# Nanobody against serine acetyltransferase: interface notes

The target is serine acetyltransferase, possibly a single domain of it.

Target sequence, numbered from 1 along the chain: MDIPTSTRIDGNPIVHHPVGLVISDNAHIENNVQLRQNTTIGVRRSGGPAPRLREGADIGANVVILGGVTVGERATIGAGSVVLIDIPPGAIAVGNPARIVRKDQ

Starting nanobody, also numbered straight along the chain rather than by an antibody scheme: DVQLQESGGGLVQAGGSLRLSCAASGSVFDFQMMGWWRQAPGKEREFVARIFSSGTIYLADSVKGRFTISIDSAENTLALQMNRLKPEDTAVYYCFALDVGEYWGQGTQVTVSS

The two are predicted to dock like this:
Amino acid sequence: MDIPTSTRIDGNPIVHHPVGLVISDNAHIENNVQLRQNTTIGVRRSGGPAPRLREGADIGANVVILGGVTVGERATIGAGSVVLIDIPPGAIAVGNPARIVRKDQ
Amino acid sequence: DVQLQESGGGLVQAGGSLRLSCAASGSVFDFQMMGWWRQAPGKEREFVARIFSSGTIYLADSVKGRFTISIDSAENTLALQMNRLKPEDTAVYYCFALDVGEYWGQGTQVTVSS
């Protein structure tokens, strides 16, 4: 199954298992962002703002990132998380809804 | 259920080296990210090093050039090679792993004498 992507991409995201990856047109994926299978990066509602994933963010499998949130540089999103808040650079977030479990560099 | 177990801590003179290891029980050693945090007495737990399943590595500025993080897939262990140790490196070192949840080891004491 092909990856449905029509997104602004500043460089080459690194896609590990491209099954079930859905990214909104309006999302902005910076360089070296790691993406995995069964992940949705999109708007909360039609016409709403879309996420921005900063350089080097590492996104686990089965992640949902919705709305005008920013996932900071080199932040880590644990597998199965639902991200509805901004994630600071270097932070680690997990859960549904996602919470910040570590703030680092 | 996953449990992490550190080993390799101990007492060492300044300028010396130690190698910490971390093993996981009850699971395949296939986490999204693993790493090391440390906690000195009276301080907050702080980041030391992490390695992603992609092989990407980040190190805290205070340990760059001195510490090396690696995964031995054959042994299912995470390692931290610590060289040119300083008294300021004295802390309990915790192994950390992340996938759906966060997992912490019990910690291993590293003491660097001057």

All structures and all effects on binding given here were computed, not measured.

## CDR2 and CDR3: positions 52, 96, 98 and 100

When F52→R, F96→L and L98→I went into the starting design together, affinity for the target was predicted to hold. F52, in CDR2, had lain against the target's D58 and T76; R52 formed a salt bridge with D58 and hydrogen bonds to the backbone of G56 and R74. In CDR3, L96 only grazed the target's I92, where F96 had rested firmly, and I98 kept I92 but lost T76, G78 and V94. The binder's Q32 also lost its hydrogen bond to D58, and V100 its contact with A79. The new charge pairing may have offset the lost hydrophobic contact, but the three replacements cannot be separated. The parent sequence stayed as it was.

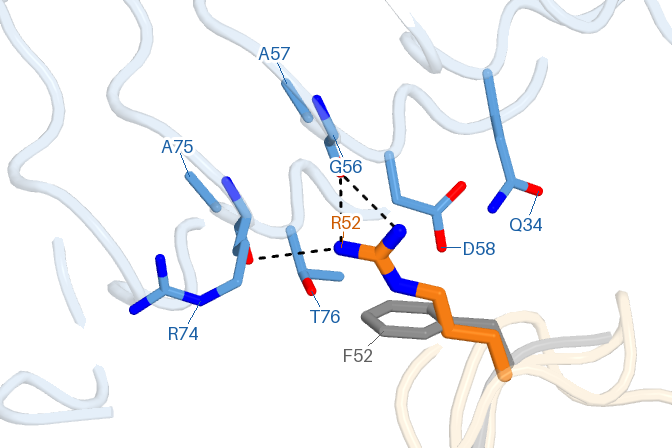
Close-up of F52→R, with the old side chain in gray, the new one in orange and target residues including G56, D58, R74 and T76 in blue. Here and below, any dashes link polar atoms that lie close in one sampled model; the text goes by what most predictions agree on, which may be fewer bonds.

Should V100→I be adopted, the target was expected to be held about as tightly as by the parent sequence. V100, in CDR3, sat against the target's A79; the larger I100 made only light contact with A79 and V94. Both side chains are hydrophobic, which may be why the swap mattered so little. It was not carried forward.

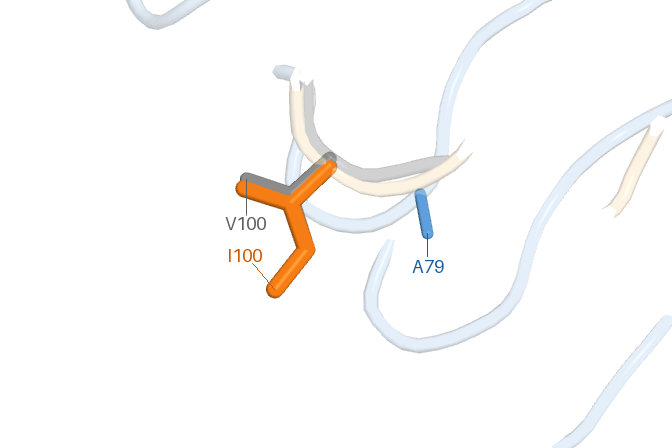
Close-up of V100→I beside the target's A79.

With F96→Y, the binder was predicted to rank far above the parent sequence. The ring at 96 stayed on the target's I92. Nearby, the binder's E102 gained a salt bridge with the target's R102, and the binder's R45 no longer sat close to that same positive charge. L98 gave up its contacts with G78 and V94. No hydrogen bond from the new hydroxyl appeared, so the gain possibly came through the better charge pairing around R102. Y96 was carried forward into the parent sequence.

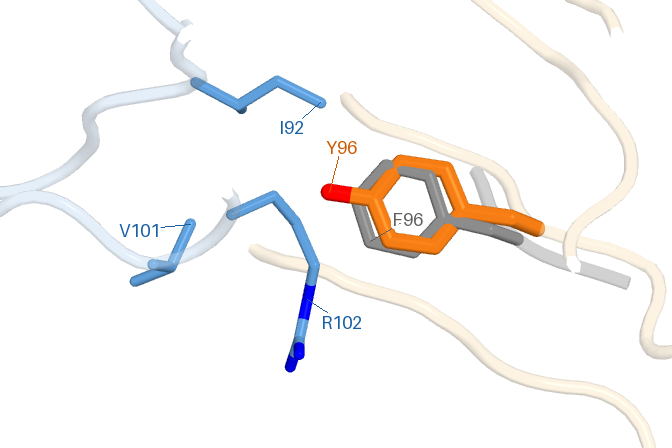
Close-up of F96→Y with the target's I92, V101 and R102.

## CDR1 and CDR2: positions 32, 52, 53 and 58

Provided Q32→E was present, the binder's hold on the target was predicted to loosen. Q32, in CDR1, had hydrogen-bonded to D58 and to the backbone of I77 and A79. E32 gained a salt bridge with the target's R36 and bonded to the backbone of G60 and A79, but it also put a negative charge close to that of D58. That repulsion probably outweighed the new salt bridge. L98 lost its contact with T76 as well. Q32 was kept.

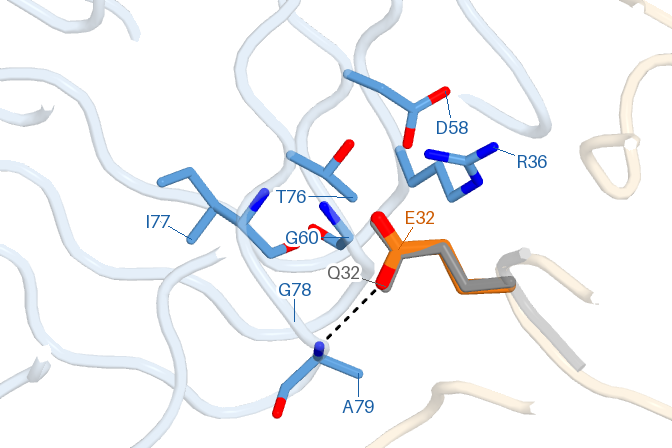
Close-up of Q32→E with target residues including R36, D58, G60 and A79.

When F52→Y, S53→D and Y96→F were put in together, affinity for the target was predicted to stay about level with the parent sequence. Y52 kept the contacts with the target's D58 and T76 and added a hydrogen bond to T76. D53, also in CDR2, exchanged a hydrogen bond with R36 for a salt bridge, but came close to the like charge of D58. F96 still rested on I92, while the salt bridge between the binder's E102 and the target's R102 disappeared. Y96→F alone would simply have restored the weaker starting design, so the two CDR2 replacements probably made up the difference between them; which did more was unclear. None of the three was carried forward.

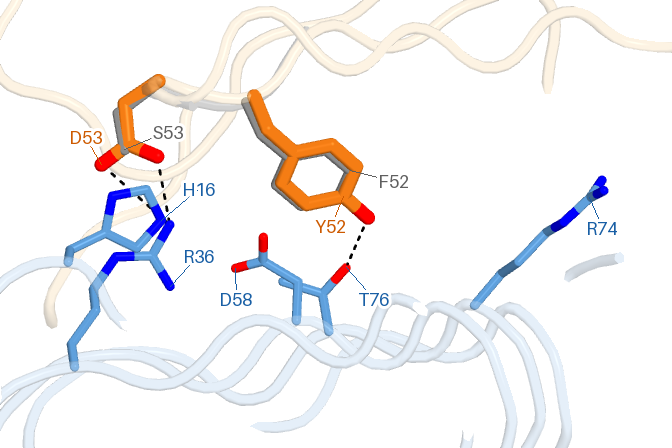
Close-up of F52→Y and S53→D with target residues including R36, D58 and T76.

Should Q32→L, F52→L and Y58→F be adopted together, the target was expected to be held far more weakly. In the parent sequence, Q32 supplied hydrogen bonds to D58 and to the backbone of I77 and A79, F52 covered D58 and T76, and Y58, in CDR2, lay against R74. The mutant gave no reliable bound arrangement, so its new contacts could not be read. Leucine cannot replace the hydrogen bonds of Q32's side chain, which is one likely contributor, but the loss could not be divided among the three. The parent sequence was unchanged.

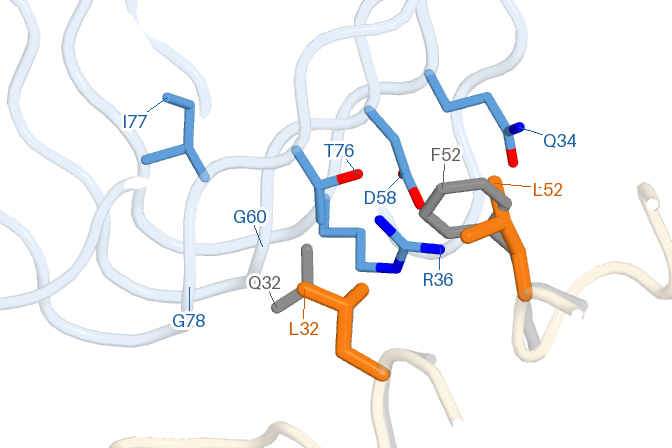
Close-up of Q32→L and F52→L with target residues including R36, D58, T76 and I77.

With F52→Y alone, the binder was predicted to rank above the parent sequence. Y52 stayed against the target's D58 and T76, as F52 had, and gained a hydrogen bond to T76. Tyrosine keeps the aromatic ring and adds a polar hydroxyl, which seems to suit a spot where the neighbors are themselves polar. Y52 joined Y96 in the parent sequence.

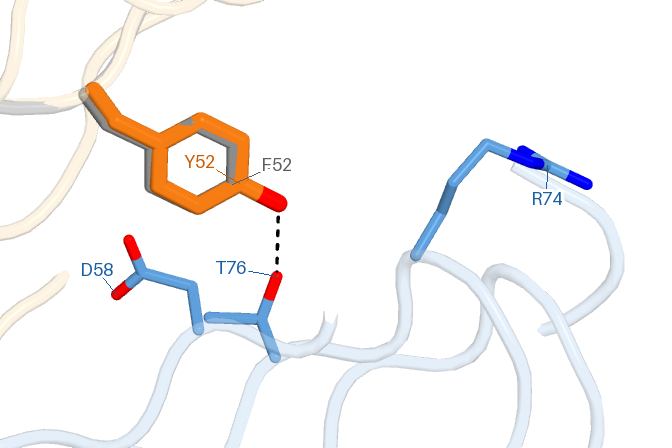
Close-up of F52→Y with the target's D58, R74 and T76.

## CDR3 and its neighbors: positions 33, 98, 100 and 102

Provided L98→Q was present, the binder's hold on the target was predicted to loosen severely. L98, in CDR3, rested on the target's T76 and I92. With Q98 the model settled on no trustworthy bound arrangement, so there were no new contacts to compare. A polar side chain is probably a poor match for the hydrophobic I92. L98 was kept.

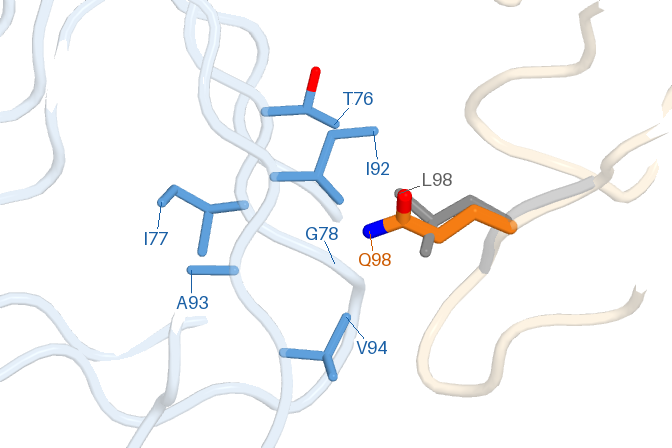
Close-up of L98→Q, laid onto the earlier design's pose, with target residues including T76, I92 and V94.

When M33→L, V100→F and E102→L were put in together, affinity for the target was predicted to fall steeply. M33, in CDR1, had covered I92, whereas L33 touched T76 instead. F100 kept A79 and reached G80. L102 still lay against V101, but the salt bridge from E102 to the target's R102 was gone. Elsewhere, Y96 lost I92 and S53 lost its hydrogen bond to R36. Leucine has no charge to pair with R102, which may explain part of the drop, though no single replacement could be blamed. All three were dropped.

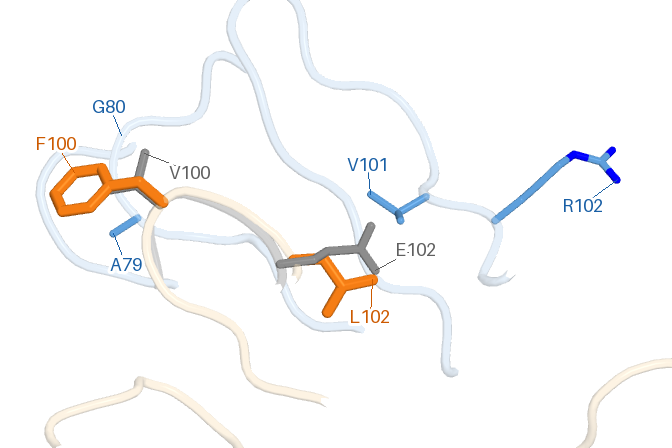
Close-up of V100→F and E102→L with the target's A79, G80, V101 and R102.

## CDR2: position 54

Should S54→Q be adopted, the target was expected to be held about as tightly as before. S54, in CDR2, only brushed the target's H16 and Q34; the longer Q54 lay more fully against H16. The extra contact brought no predicted benefit, perhaps because this position contributes little. S54 stayed.

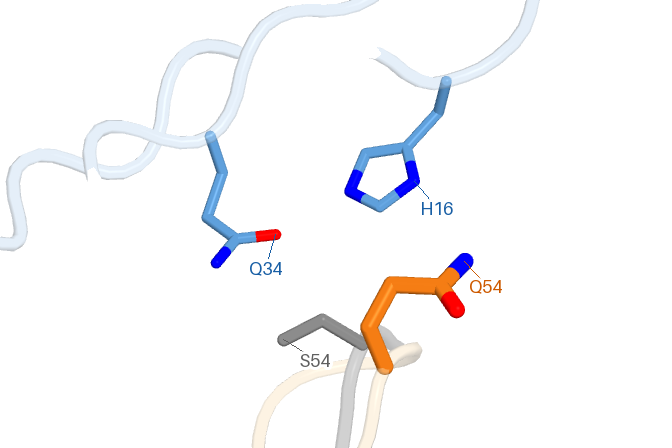
Close-up of S54→Q with the target's H16 and Q34.

With S54→N, the binder was predicted to rank alongside the parent sequence. N54 made a hydrogen bond to the target's Q34 that S54 had lacked. The contacts alone do not explain why this added nothing. S54 was again kept.

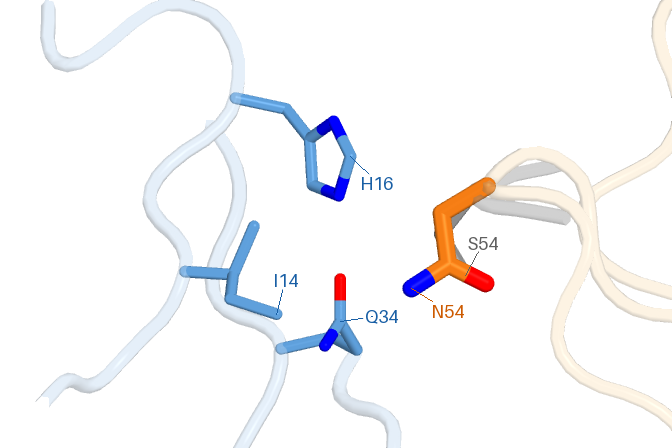
Close-up of S54→N with the target's I14, H16 and Q34.

## CDR2 and CDR3: positions 50, 52, 53, 58 and 96 to 100

Provided Y52→L, Y96→F and L98→K were present together, the binder's hold on the target was predicted to weaken drastically. Y52 had lain against D58 and T76 with a hydrogen bond to T76, Y96 had covered I92, and L98 had rested on T76 and I92. No dependable bound arrangement emerged for the mutant. A charged lysine beside I92 is a plausible contributor, but the three effects could not be told apart. The parent sequence stood.

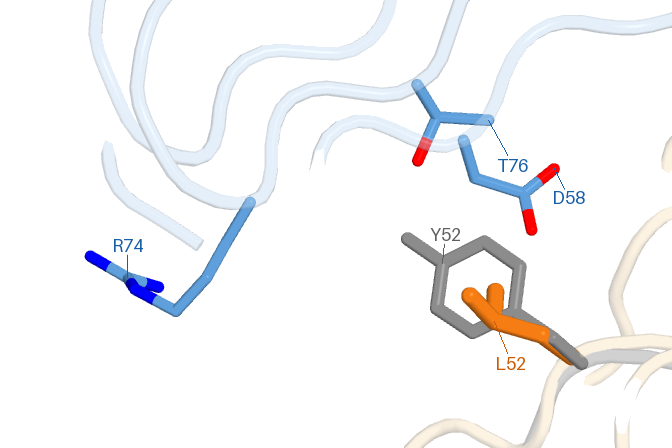
Close-up of Y52→L, laid onto the earlier design's pose, with the target's D58, R74 and T76.

When Y96→L was put into the binder, affinity for the target was predicted to fall. L96 only skimmed I92, which Y96 had covered well. The salt bridge between the binder's E102 and the target's R102 was lost, and the binder's R45 came close to R102's like charge again. W37 gained a contact with R102. Leucine lacks the aromatic ring, which probably left I92 less well covered. Y96 was kept.

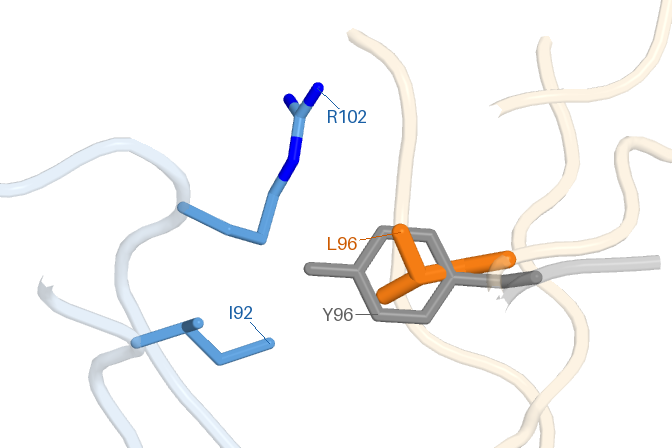
Close-up of Y96→L with the target's I92 and R102.

Should R50→S, S53→E and V100→T be adopted together, the target was expected to be held more tightly. R50, in CDR2, had bonded to the backbone of R74 while crowding that residue's like charge; S50 made a hydrogen bond to Q105 instead. E53 turned the hydrogen bond with the target's R36 into a salt bridge, and T100 stayed against A79. Q32 gained a hydrogen bond to the backbone of D58, and W37 gained one to D104 and a contact with R102. The charge changes at 50 and 53 both suit a positively charged neighborhood, though the gain could not be assigned to any one replacement. All three were carried forward.

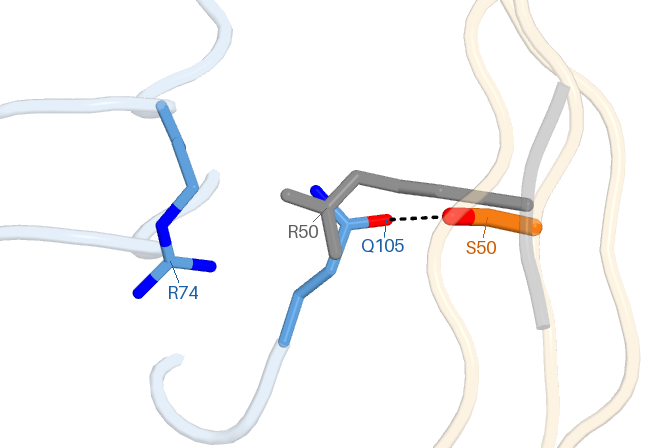
Close-up of R50→S with the target's R74 and Q105.

With S50→R, Y58→F and D99→G together, the binder was predicted to rank below the parent sequence. R50 gained a salt bridge with D104 but again sat near R74's like charge, and S50's hydrogen bond to Q105 was gone. F58 kept R74 but lost Q105. D99, in CDR3, had paired backbone to backbone with A79, and G99 merely skimmed it. Hydrogen bonds from W37 and the backbone of F47 to D104, and from Y52 to Q105, also vanished. The charge clash at R74 may have contributed, but the replacements were not separated. None was kept.

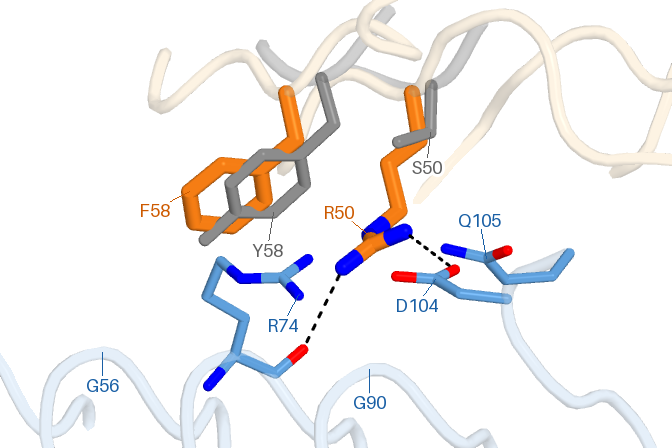
Close-up of S50→R and Y58→F with target residues including R74, D104 and Q105.

Provided Y96→T was present, the binder's hold on the target was predicted to loosen. T96 made a hydrogen bond to the target's R102 but left I92 uncovered. W37 moved off I92 onto K103 and D104, while F47's backbone bond to D104 and S50's bond to Q105 were lost. Threonine is small and not aromatic, so it probably could not fill the space Y96 had occupied. Y96 remained.

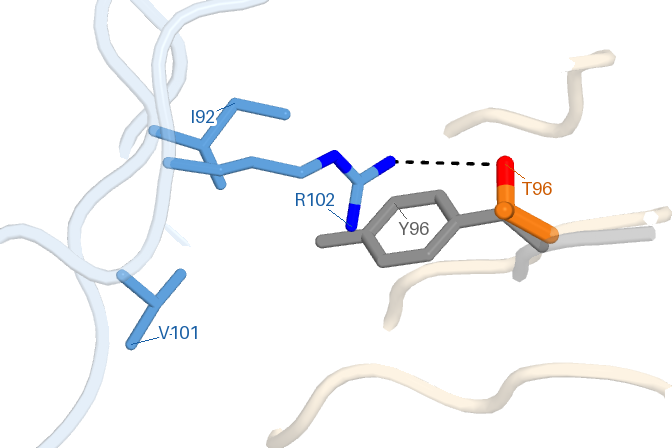
Close-up of Y96→T with the target's I92, V101 and R102.

## The resulting binder

The best design carried five replacements, R50→S, F52→Y, S53→E, F96→Y and V100→T, and was predicted to bind far better than the starting nanobody.

Final sequence: DVQLQESGGGLVQAGGSLRLSCAASGSVFDFQMMGWWRQAPGKEREFVASIYESGTIYLADSVKGRFTISIDSAENTLALQMNRLKPEDTAVYYCYALDTGEYWGQGTQVTVSS

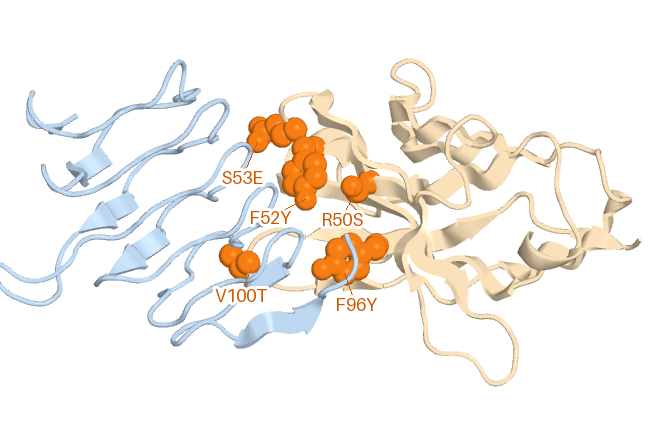
The whole final complex, with the target in pale blue, the binder in pale orange and the side chains that differ from the start as orange spheres.

## What this target wants from a binder

The predictions favored a hydrophobic center around the target's I92, ringed by polar and charged partners. Position 96 called for tyrosine: phenylalanine was far weaker, and leucine and threonine also lost ground. Position 98 called for a hydrophobic side chain. Glutamine there was very damaging by itself, lysine appeared only in a failed combination, and isoleucine was tolerated within a mixed mutant.

Around D58 and T76, position 52 favored tyrosine over phenylalanine, while leucine appeared only in failed combinations. Position 32 favored neutral, hydrogen-bonding glutamine; glutamate was worse, probably because of D58.

The target's arginines favored acidic partners, with more doubt. Glutamate at 53 faced R36 in the best design, and glutamate at 102 faced R102, but neither was tested alone. Serine at 50 came in with a successful group, and arginine's return there coincided with a loss, so positive charge near R74 is best avoided.

Position 100 accepted valine, isoleucine or threonine against A79, while phenylalanine appeared only in a failed group. Position 54 was permissive. M33, Y58 and D99 are safest left alone, since their replacements were tried only in losing combinations.